# Redesigning a nanobody against abasic site processing protein

The target, abasic site processing protein: MCGRYALTLAGKLDQISFPEESVQLELELPWECYNIAPTVQAPILDHDRTLKLSRWGLIPHWAKEPLKRPLFNARSETAASKNSFRTAYKEHRCAVPASGYFEWFQPPEQDKQPHFVRPQVEDLFWFAGLACDWSAKGSEEAQSTFTILTRSSEGLPVAWLHDRSPIPLAWDDVKLWLDREIEVEDLESKHLFAAPYRVSTAVNSVRNDTPENIEPVE

The starting nanobody, numbered sequentially along its chain: QVQLQESGGGLVQPGGSLRLSCAASGRSFRTGAMSWFRQAPGKEREFVAVAPYGGGITFYADSVQGRFTVSRDDAKNTVYLQMNSLKPEDTAVYYCAIMVFDSSGKRKYYWGQGTQVTVSA

Structure prediction before any mutation:
């Protein structure tokens, strides 16, 4: 599962734009975290070009209360038909900025080893995501929630690390994704990944939010 | 069902070269990614290189980039690791590994027995 990532100031979120469209900033900048985990608030670029904080763990519009197991990933192979995701897939796409994500490699007879995966070329990934505005019954306040789409890592450079991968979008594909003009099956992302590198186990505790989390180790 | 046999390890002086081979048996892994890992004494096993099936991107750990080259001979079900400009820090047991994905999308590794590479003056 793709369940941990980082977003650093190198991403320069206040400078993103589309041709002939503005991005609406609804979050306080600067914003960074070296250890973003499920259920926390993190930035997304919503389908309406709003950059805002959203809960990582999508709550379907029909749910009466937050789910005990947060839906922080959705399998792209089935998301269009799954009850929890099909409405968002059809109508409410988002893009999730990340400086990189963490995954744990399990070698034989050794403890899991955290690694960090960065973009090959750009300062940020933009992960394909789904969002939902959820309100408890009787509440007038909506909460923005999101999930990150995943696919099989088979055929990707990160396959040695983990069997699921988030789906990074090239910047030119972000608008098409948000506007539902491109589908996951049409995305070619294997050239967007830099080599994963090992990091210290400090990241294993979600309370550790320091730059050391993304530093390579020997 | 899948068996991997590494060969070509040995003792070499710094700056020298070695070529490792990994022969695999079983036809189910023709679609798998063949890779090299290494483990130095007292250290954790680390990624070295991967050669995806079908001409995908070859990928190297930063510590070996520009010095090591991975290649495949699909007709022989063999992957090679050409190691040039060897340093004492490259001393390790080198493992060949193949990843395959089952019908449920679960990844499984098959590991070789390892071959010792020692770089010393």
């Amino acid at each position: 599962m793709c369940g941990r990532y980082a977003l650093t100031l190198a991403g320069k979120l206040d400078q993103i734009s589309f041709p002939e469209e503005s991005v609406q900033l609804e979050l306080e900048l600067p914003w960074e975290c070296y250890n973003i985990a499920p259920t926390v608030q993190a930035p997304i670029l919503d389908h309406d070009r709003t950059l805002k904080l959203s809960r990582w763990g999508l709550i379907p519009h029909w749910a009466k209360e937050p789910l005990k197991r947060p839906l922080f990933n959705a399998r792209s192979e089935t998301a269009a038909s799954k009850n929890s995701f099909r409405t968002a897939y059809k109508e409410h796409r988002c893009a999730v900025p990340a400086s990189g994500y963490f995954e744990w490699f399990q070698p034989p007879e050794q403890d899991k080893q955290p690694h960090f995966v960065r973009p090959q070329v750009e300062d940020l990934f933009w992960f394909a995501g789904l969002a939902c505005d959820w309100s408890a019954k009787g509440s007038e306040e909506a909460q923005s929630t999101f999930t990150i789409l995943t696919r099989s890592s088979e055929g990707l450079p990160v396959a040695w690390l983990h069997d699921r991968s988030p789906i990074p979008l090239a910047w030119d594909d972000v608008k098409l994704w948000l506007d539902r003009e491109i589908e996951v099956e049409d995305l070619e992302s294997k050239h967007l990944f830099a080599a994963p590198y090992r990091v210290s186990t400090a990241v294993n505790s979600v309370r550790n939010d320091t730059p050391e989390n993304i530093e390579p180790v020997e | 069902q899948v068996q991997l046999q590494e060969s070509g390890g040995g003792l070499v002086q710094p700056g020298g070269s070695l070529r490792l081979s990994c022969a695999a048996s079983g036809r189910s892994f023709r679609t798998g990614a063949m890779s090299w890992f290494r483990q130095a004494p007292g250290k954790e096993r680390e990624f070295v290189a991967v050669a995806p099936y079908g001409g995908g991107i070859t990928f190297y750990a930063d510590s070996v980039q520009g010095r090591f080259t991975v290649s495949r001979d699909d007709a022989k079900n063999t992957v090679y690791l050409q190691m040039n400009s060897l340093k004492p820090e490259d001393t390790a047991v080198y493992y060949c590994a193949i990843m395959v994905f089952d019908s449920s999308g679960k990844r499984k590794y098959y590991w070789g027995q390892g071959t010792q590479v020692t770089v010393s003056a």

All structures and outcomes here are computed predictions about the binding interface, not measurements.

## 1. F59->V and G105->K

My prediction is that F59->V with G105->K strengthens binding, and both changes carry forward. In CDR2, the smaller valine still rests against target P157 and A195 but gives up A194 and P196. In CDR3, the glycine only grazes target D163, whereas lysine lies along S152 and forms a salt bridge with E154. That charge pair plausibly helps, though the two changes cannot be separated.

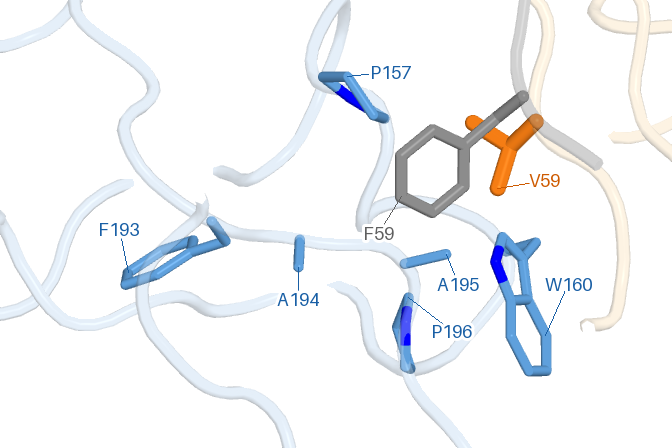
F59->V, with the old side chain gray, the new one orange, and target P157, W160 and F193 through P196 blue. Dashes in these pictures mark polar contacts in a single prediction; some don't hold up in repeat predictions, and the text doesn't count them.

## 2. V50->A and F101->H

The complex with V50->A and F101->H is predicted to be less tight than with the best design so far. Histidine in CDR3 hydrogen-bonds to target D163 but loses the phenylalanine's contacts with S153, E154 and A159. The binder shifts, so A50 in CDR2 engages target W160 more than valine does, while binder M99 leaves target A159 and W160.

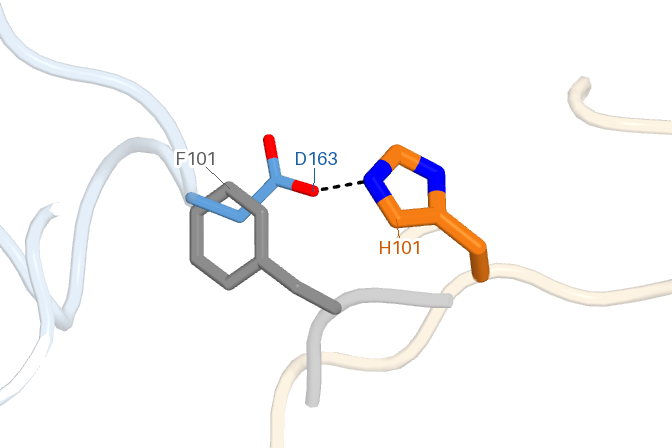
F101->H beside target D163, with the old binder superposed on the new pose.

## 3. F101->Y and R107->T

For F101->Y with R107->T, the model expects binding to fall sharply. R107 in CDR3 hydrogen-bonds to the target backbone at A159, W160 and L161, a reach threonine probably cannot match. Tyrosine adds a hydroxyl to a ring already fitted against the target. The mutant cannot be placed reliably, so its contacts are unknown.

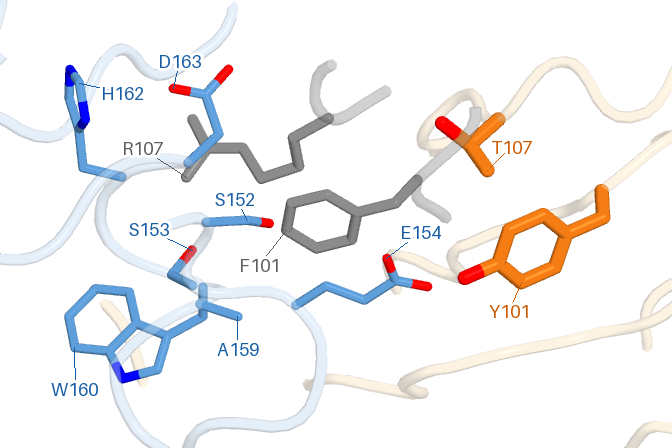
F101->Y and R107->T overlaid on the earlier pose, near target E154, A159, W160 and D163.

## 4. M99->V and F101->W

With M99->V and F101->W, predicted binding ranks far below the best design so far, and no trustworthy pose emerges. Before these CDR3 changes, M99 lies against target A159 and W160, and F101 against S153, E154, A159 and D163. Valine may be too short for its site, or tryptophan too bulky.

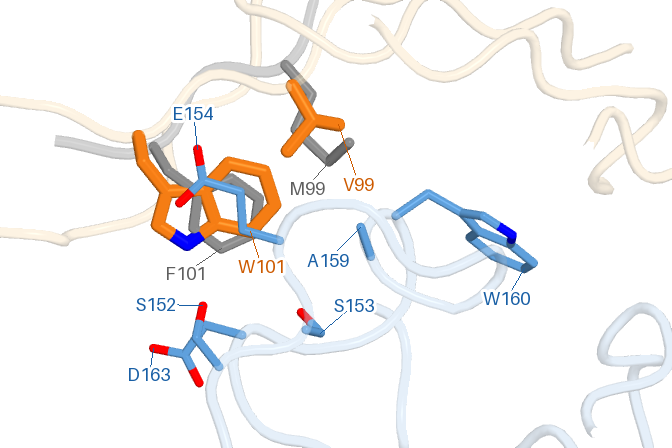
M99->V and F101->W with target S153, E154, A159, W160 and D163.

## 5. T31->H and Y53->R

I expect T31->H with Y53->R to strengthen binding, and both are kept. Position 31 in CDR1 makes no lasting contact before or after. In CDR2, arginine replaces an unengaged tyrosine and forms a salt bridge with target E154, the likelier source of the gain. Framework Q39 also picks up a hydrogen bond to target Q110, while binder F101 lets go of target S153.

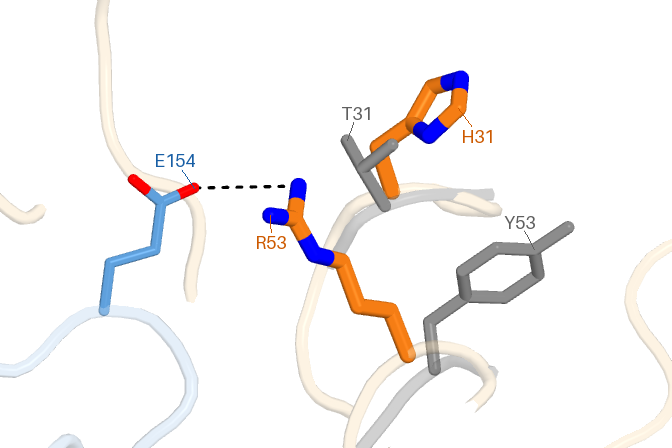
Y53->R and T31->H, shown with target E154.

## 6. P52->V and M99->D

The P52->V, M99->D mutant is modelled to bind less tightly than the best design so far. Valine gives CDR2 new contacts with target G155 and P157, but aspartate only skims A159 and W160, where methionine sits snugly. A carboxylate probably suits that nonpolar patch poorly. The binder also loses the R53 salt bridge and the backbone hydrogen bonds from framework R45 to target Q110 and Q113.

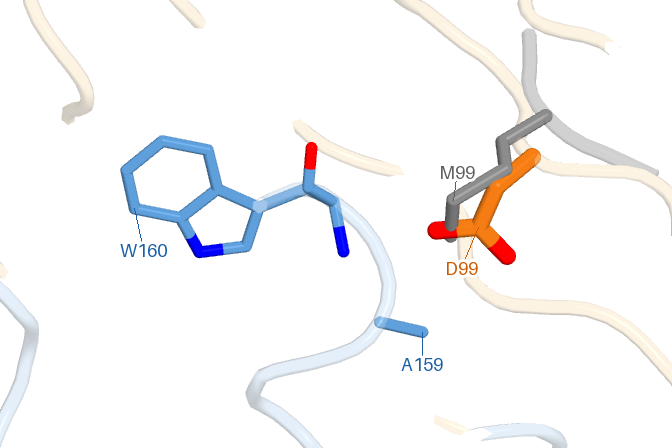
M99->D beside target A159 and W160.

## 7. V59->W and R107->L

For V59->W with R107->L, the model expects binding to fall. Tryptophan keeps valine's contacts and spreads over target V158, F193, A194 and P196. Leucine holds target D163, partly through a backbone hydrogen bond, but its side chain cannot replace arginine's bonds to A159, W160 and L161. That loss may outweigh the extra buried surface.

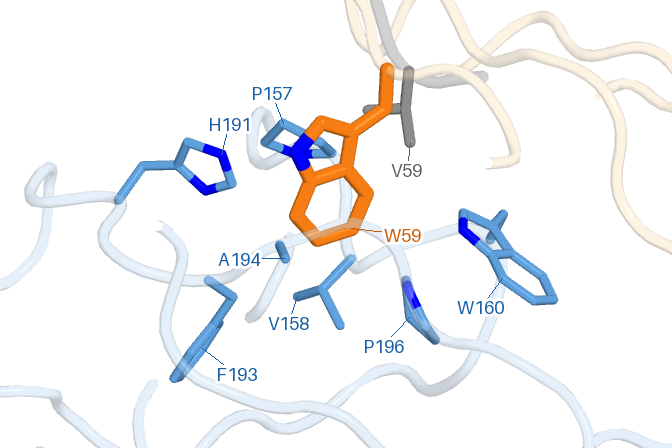
V59->W among target P157, V158, W160, F193, A194 and P196.

## 8. R53->Y and F101->Y

With R53->Y and F101->Y, the binder is predicted to rank far below the best design so far. Restoring Y53 removes its position's salt bridge to target E154. Y101 hydrogen-bonds to target S153 and the E154 backbone but leaves A159 and D163, and binder M99 comes off target W160. The hydroxyl may be pulling CDR3 out of its seat.

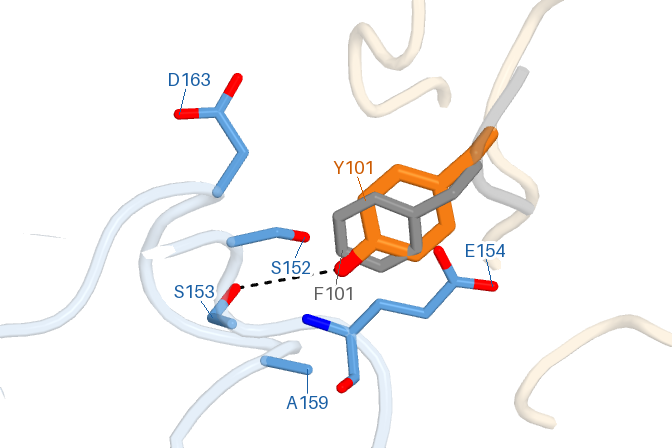
F101->Y with target S152, S153, E154, A159 and D163.

## 9. G55->K and Y109->P

My prediction is that G55->K with Y109->P leaves binding about the same, and neither is kept. Lysine in CDR2 loses glycine's backbone hydrogen bond to target K190. Proline in CDR3 gives up tyrosine's contacts with target F105 and W160, including a bond to the W160 backbone. Elsewhere, polar contacts go and a little packing appears. The contacts do not explain why this costs so little.

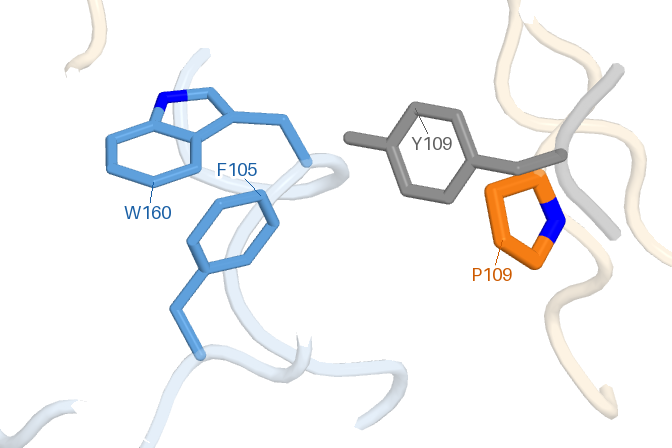
Y109->P near target F105 and W160.

## 10. K105->R and R107->W

The complex with K105->R and R107->W is predicted to be far weaker than with the best design so far, and its geometry is uncertain. R105 preserves the charge that pairs with target E154, so I suspect W107 more. A rigid indole is unlikely to reproduce arginine's spread of hydrogen bonds to the target backbone.

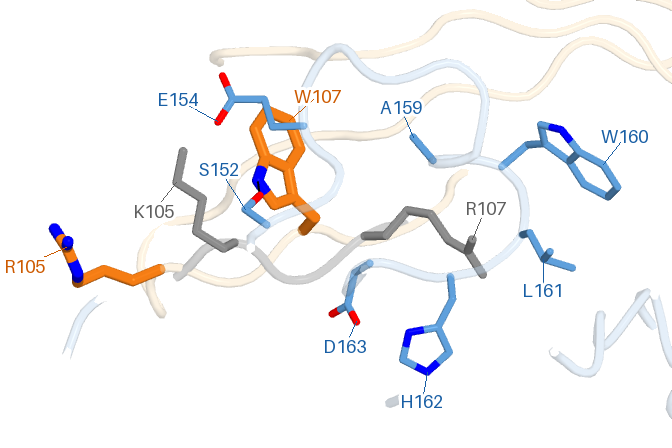
K105->R and R107->W with target S152, E154 and A159 through D163.

## 11. F101->I and Y109->W

For F101->I with Y109->W, the model expects a steep drop in binding and finds no dependable pose. Isoleucine puts a branched chain where a flat ring meets target E154, A159 and D163. Tryptophan enlarges the ring facing target F105 and W160. Either could spoil the fit.

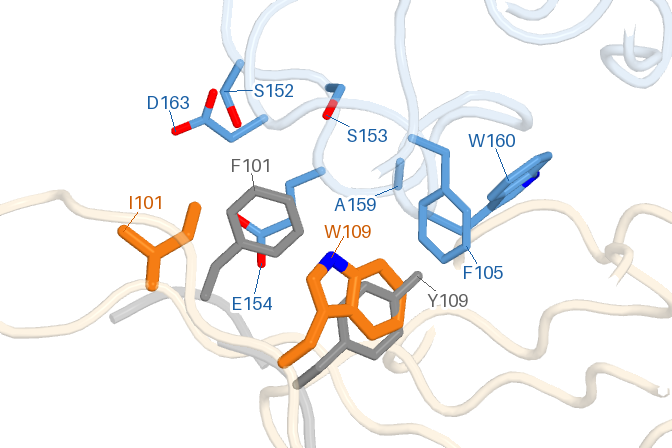
F101->I and Y109->W near target F105, E154, A159, W160 and D163.

## 12. F101->Y and K105->G

With F101->Y and K105->G, computed binding ranks far below the best design so far. Glycine has no side chain to reach target S152 or E154, and tyrosine again alters the ring beside A159 and D163. CDR3 may thus lose its hold around E154, though the pose is too doubtful to tell.

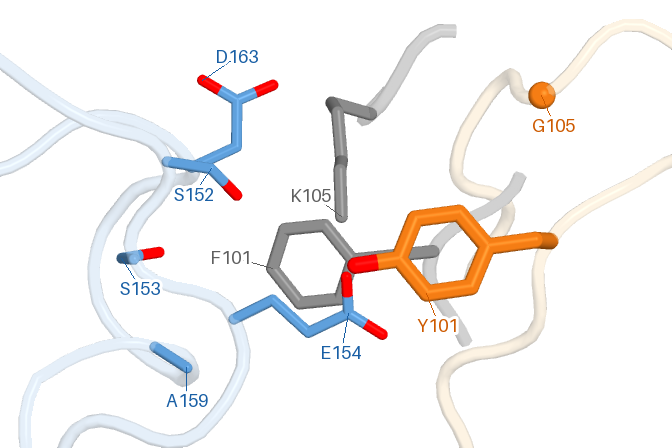
F101->Y and K105->G superposed on the earlier pose, with target S152, E154, A159 and D163.

## 13. F101->R and Y109->G

I expect F101->R with Y109->G to weaken binding greatly. Arginine might seem a match for target E154 and D163, but it sacrifices the ring lying against them and A159. Glycine removes the side chain facing target F105 and W160 and may loosen the loop. No reliable structure shows what happens instead.

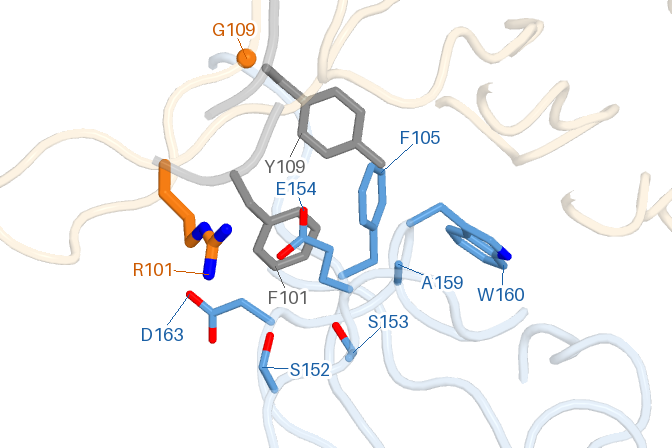
F101->R and Y109->G laid over the earlier pose, near target F105, E154, W160 and D163.

## 14. G55->Y and F101->N

The G55->Y, F101->N mutant is modelled to bind far less tightly than the best design so far, with no settled placement. Tyrosine could distort the CDR2 backbone that bonds to target K190. Small, polar asparagine probably cannot cover target E154, A159 and D163 as phenylalanine does.

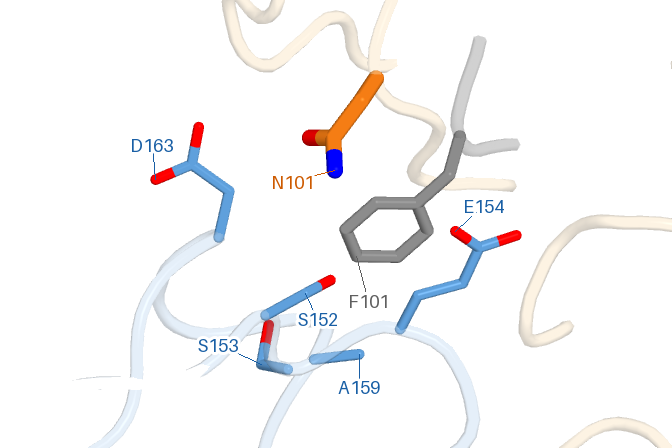
F101->N with target S152, S153, E154, A159 and D163.

## 15. I57->L and Y109->D

For I57->L with Y109->D, the model expects binding to rise substantially, and both carry forward. Position 57 in CDR2 moves from target K190 to P157, while aspartate abandons tyrosine's contacts with target F105 and W160. Binder V50 and P52 gain contacts with target W160 and L156, respectively. Binder R53 trades its salt bridge for a hydrogen bond to the target G155 backbone, and M99 leaves target A159. Better seating of CDR2 could explain the gain, but either change might cause it.

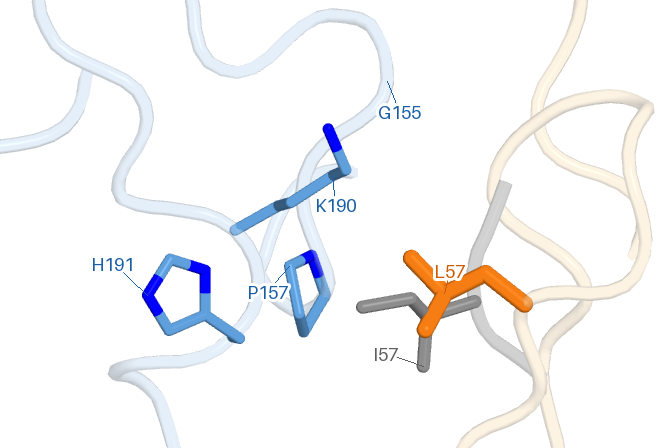
I57->L among target G155, P157, K190 and H191.

## 16. V59->I and R107->F

With V59->I and R107->F, predicted binding ranks far below the best design so far, and the pose is unresolved. Isoleucine adds little bulk beside target P157 and A195. Phenylalanine seems the larger disruption, since its ring cannot donate arginine's hydrogen bonds to the target backbone at A159 and W160.

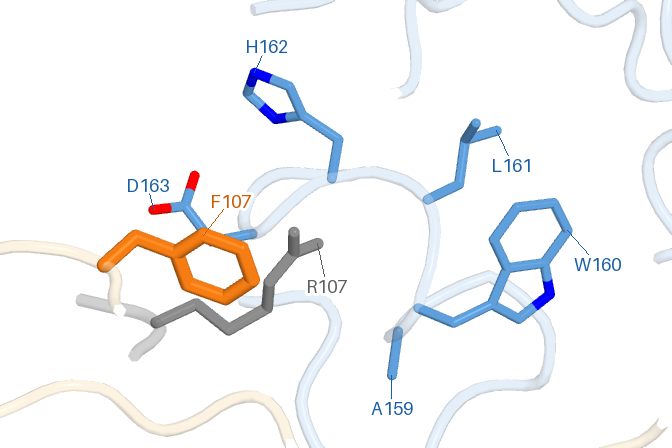
R107->F overlaid on the earlier pose, with target A159 through D163.

## The final design and what the target wants

The best design overall is mutant 15, predicted with a confident interface to bind far better than the start. It carries T31->H, Y53->R, I57->L, F59->V, G105->K and Y109->D.

Its sequence: QVQLQESGGGLVQPGGSLRLSCAASGRSFRHGAMSWFRQAPGKEREFVAVAPRGGGLTVYADSVQGRFTVSRDDAKNTVYLQMNSLKPEDTAVYYCAIMVFDSSKKRKDYWGQGTQVTVSA

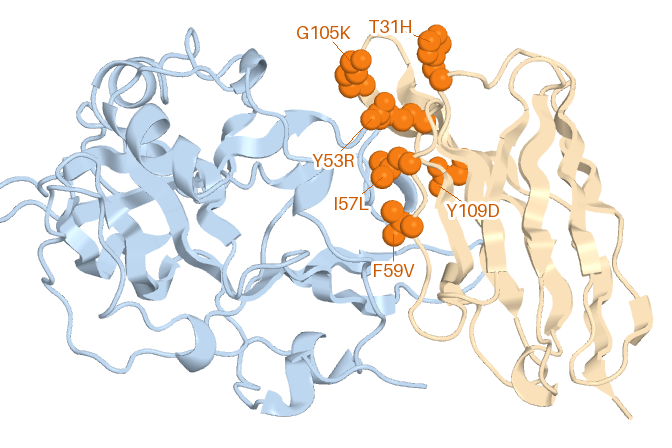
The whole final complex, target pale blue and binder pale orange, with side chains that differ from the start as orange spheres.

The predictions favor a CDR3 fitted to the target stretch from S152 to D163. That means phenylalanine at binder 101, arginine at 107 to bond with the target backbone, methionine at 99 against target W160, and lysine at 105 to pair with target E154. Every mutant replacing binder M99, F101 or R107 fares worse, although each carries a second change.

In CDR2 they favor modest aliphatic side chains at 57 and 59 around target P157, and arginine at 53 reaching target E154 or G155. The unchanged framework supplies the rest: binder F37, F47 and W111 together cover target F105, P108 and W160, while binder Q39, E44 and R45 hydrogen-bond to target Q110 and Q113. Binder position 109 appears to need neither a ring nor a direct contact.

The predictions argue against a short or acidic residue at binder 99, any reshaping of the ring at 101, even by a hydroxyl, and trading the hydrogen bonds of R107 for hydrophobic bulk.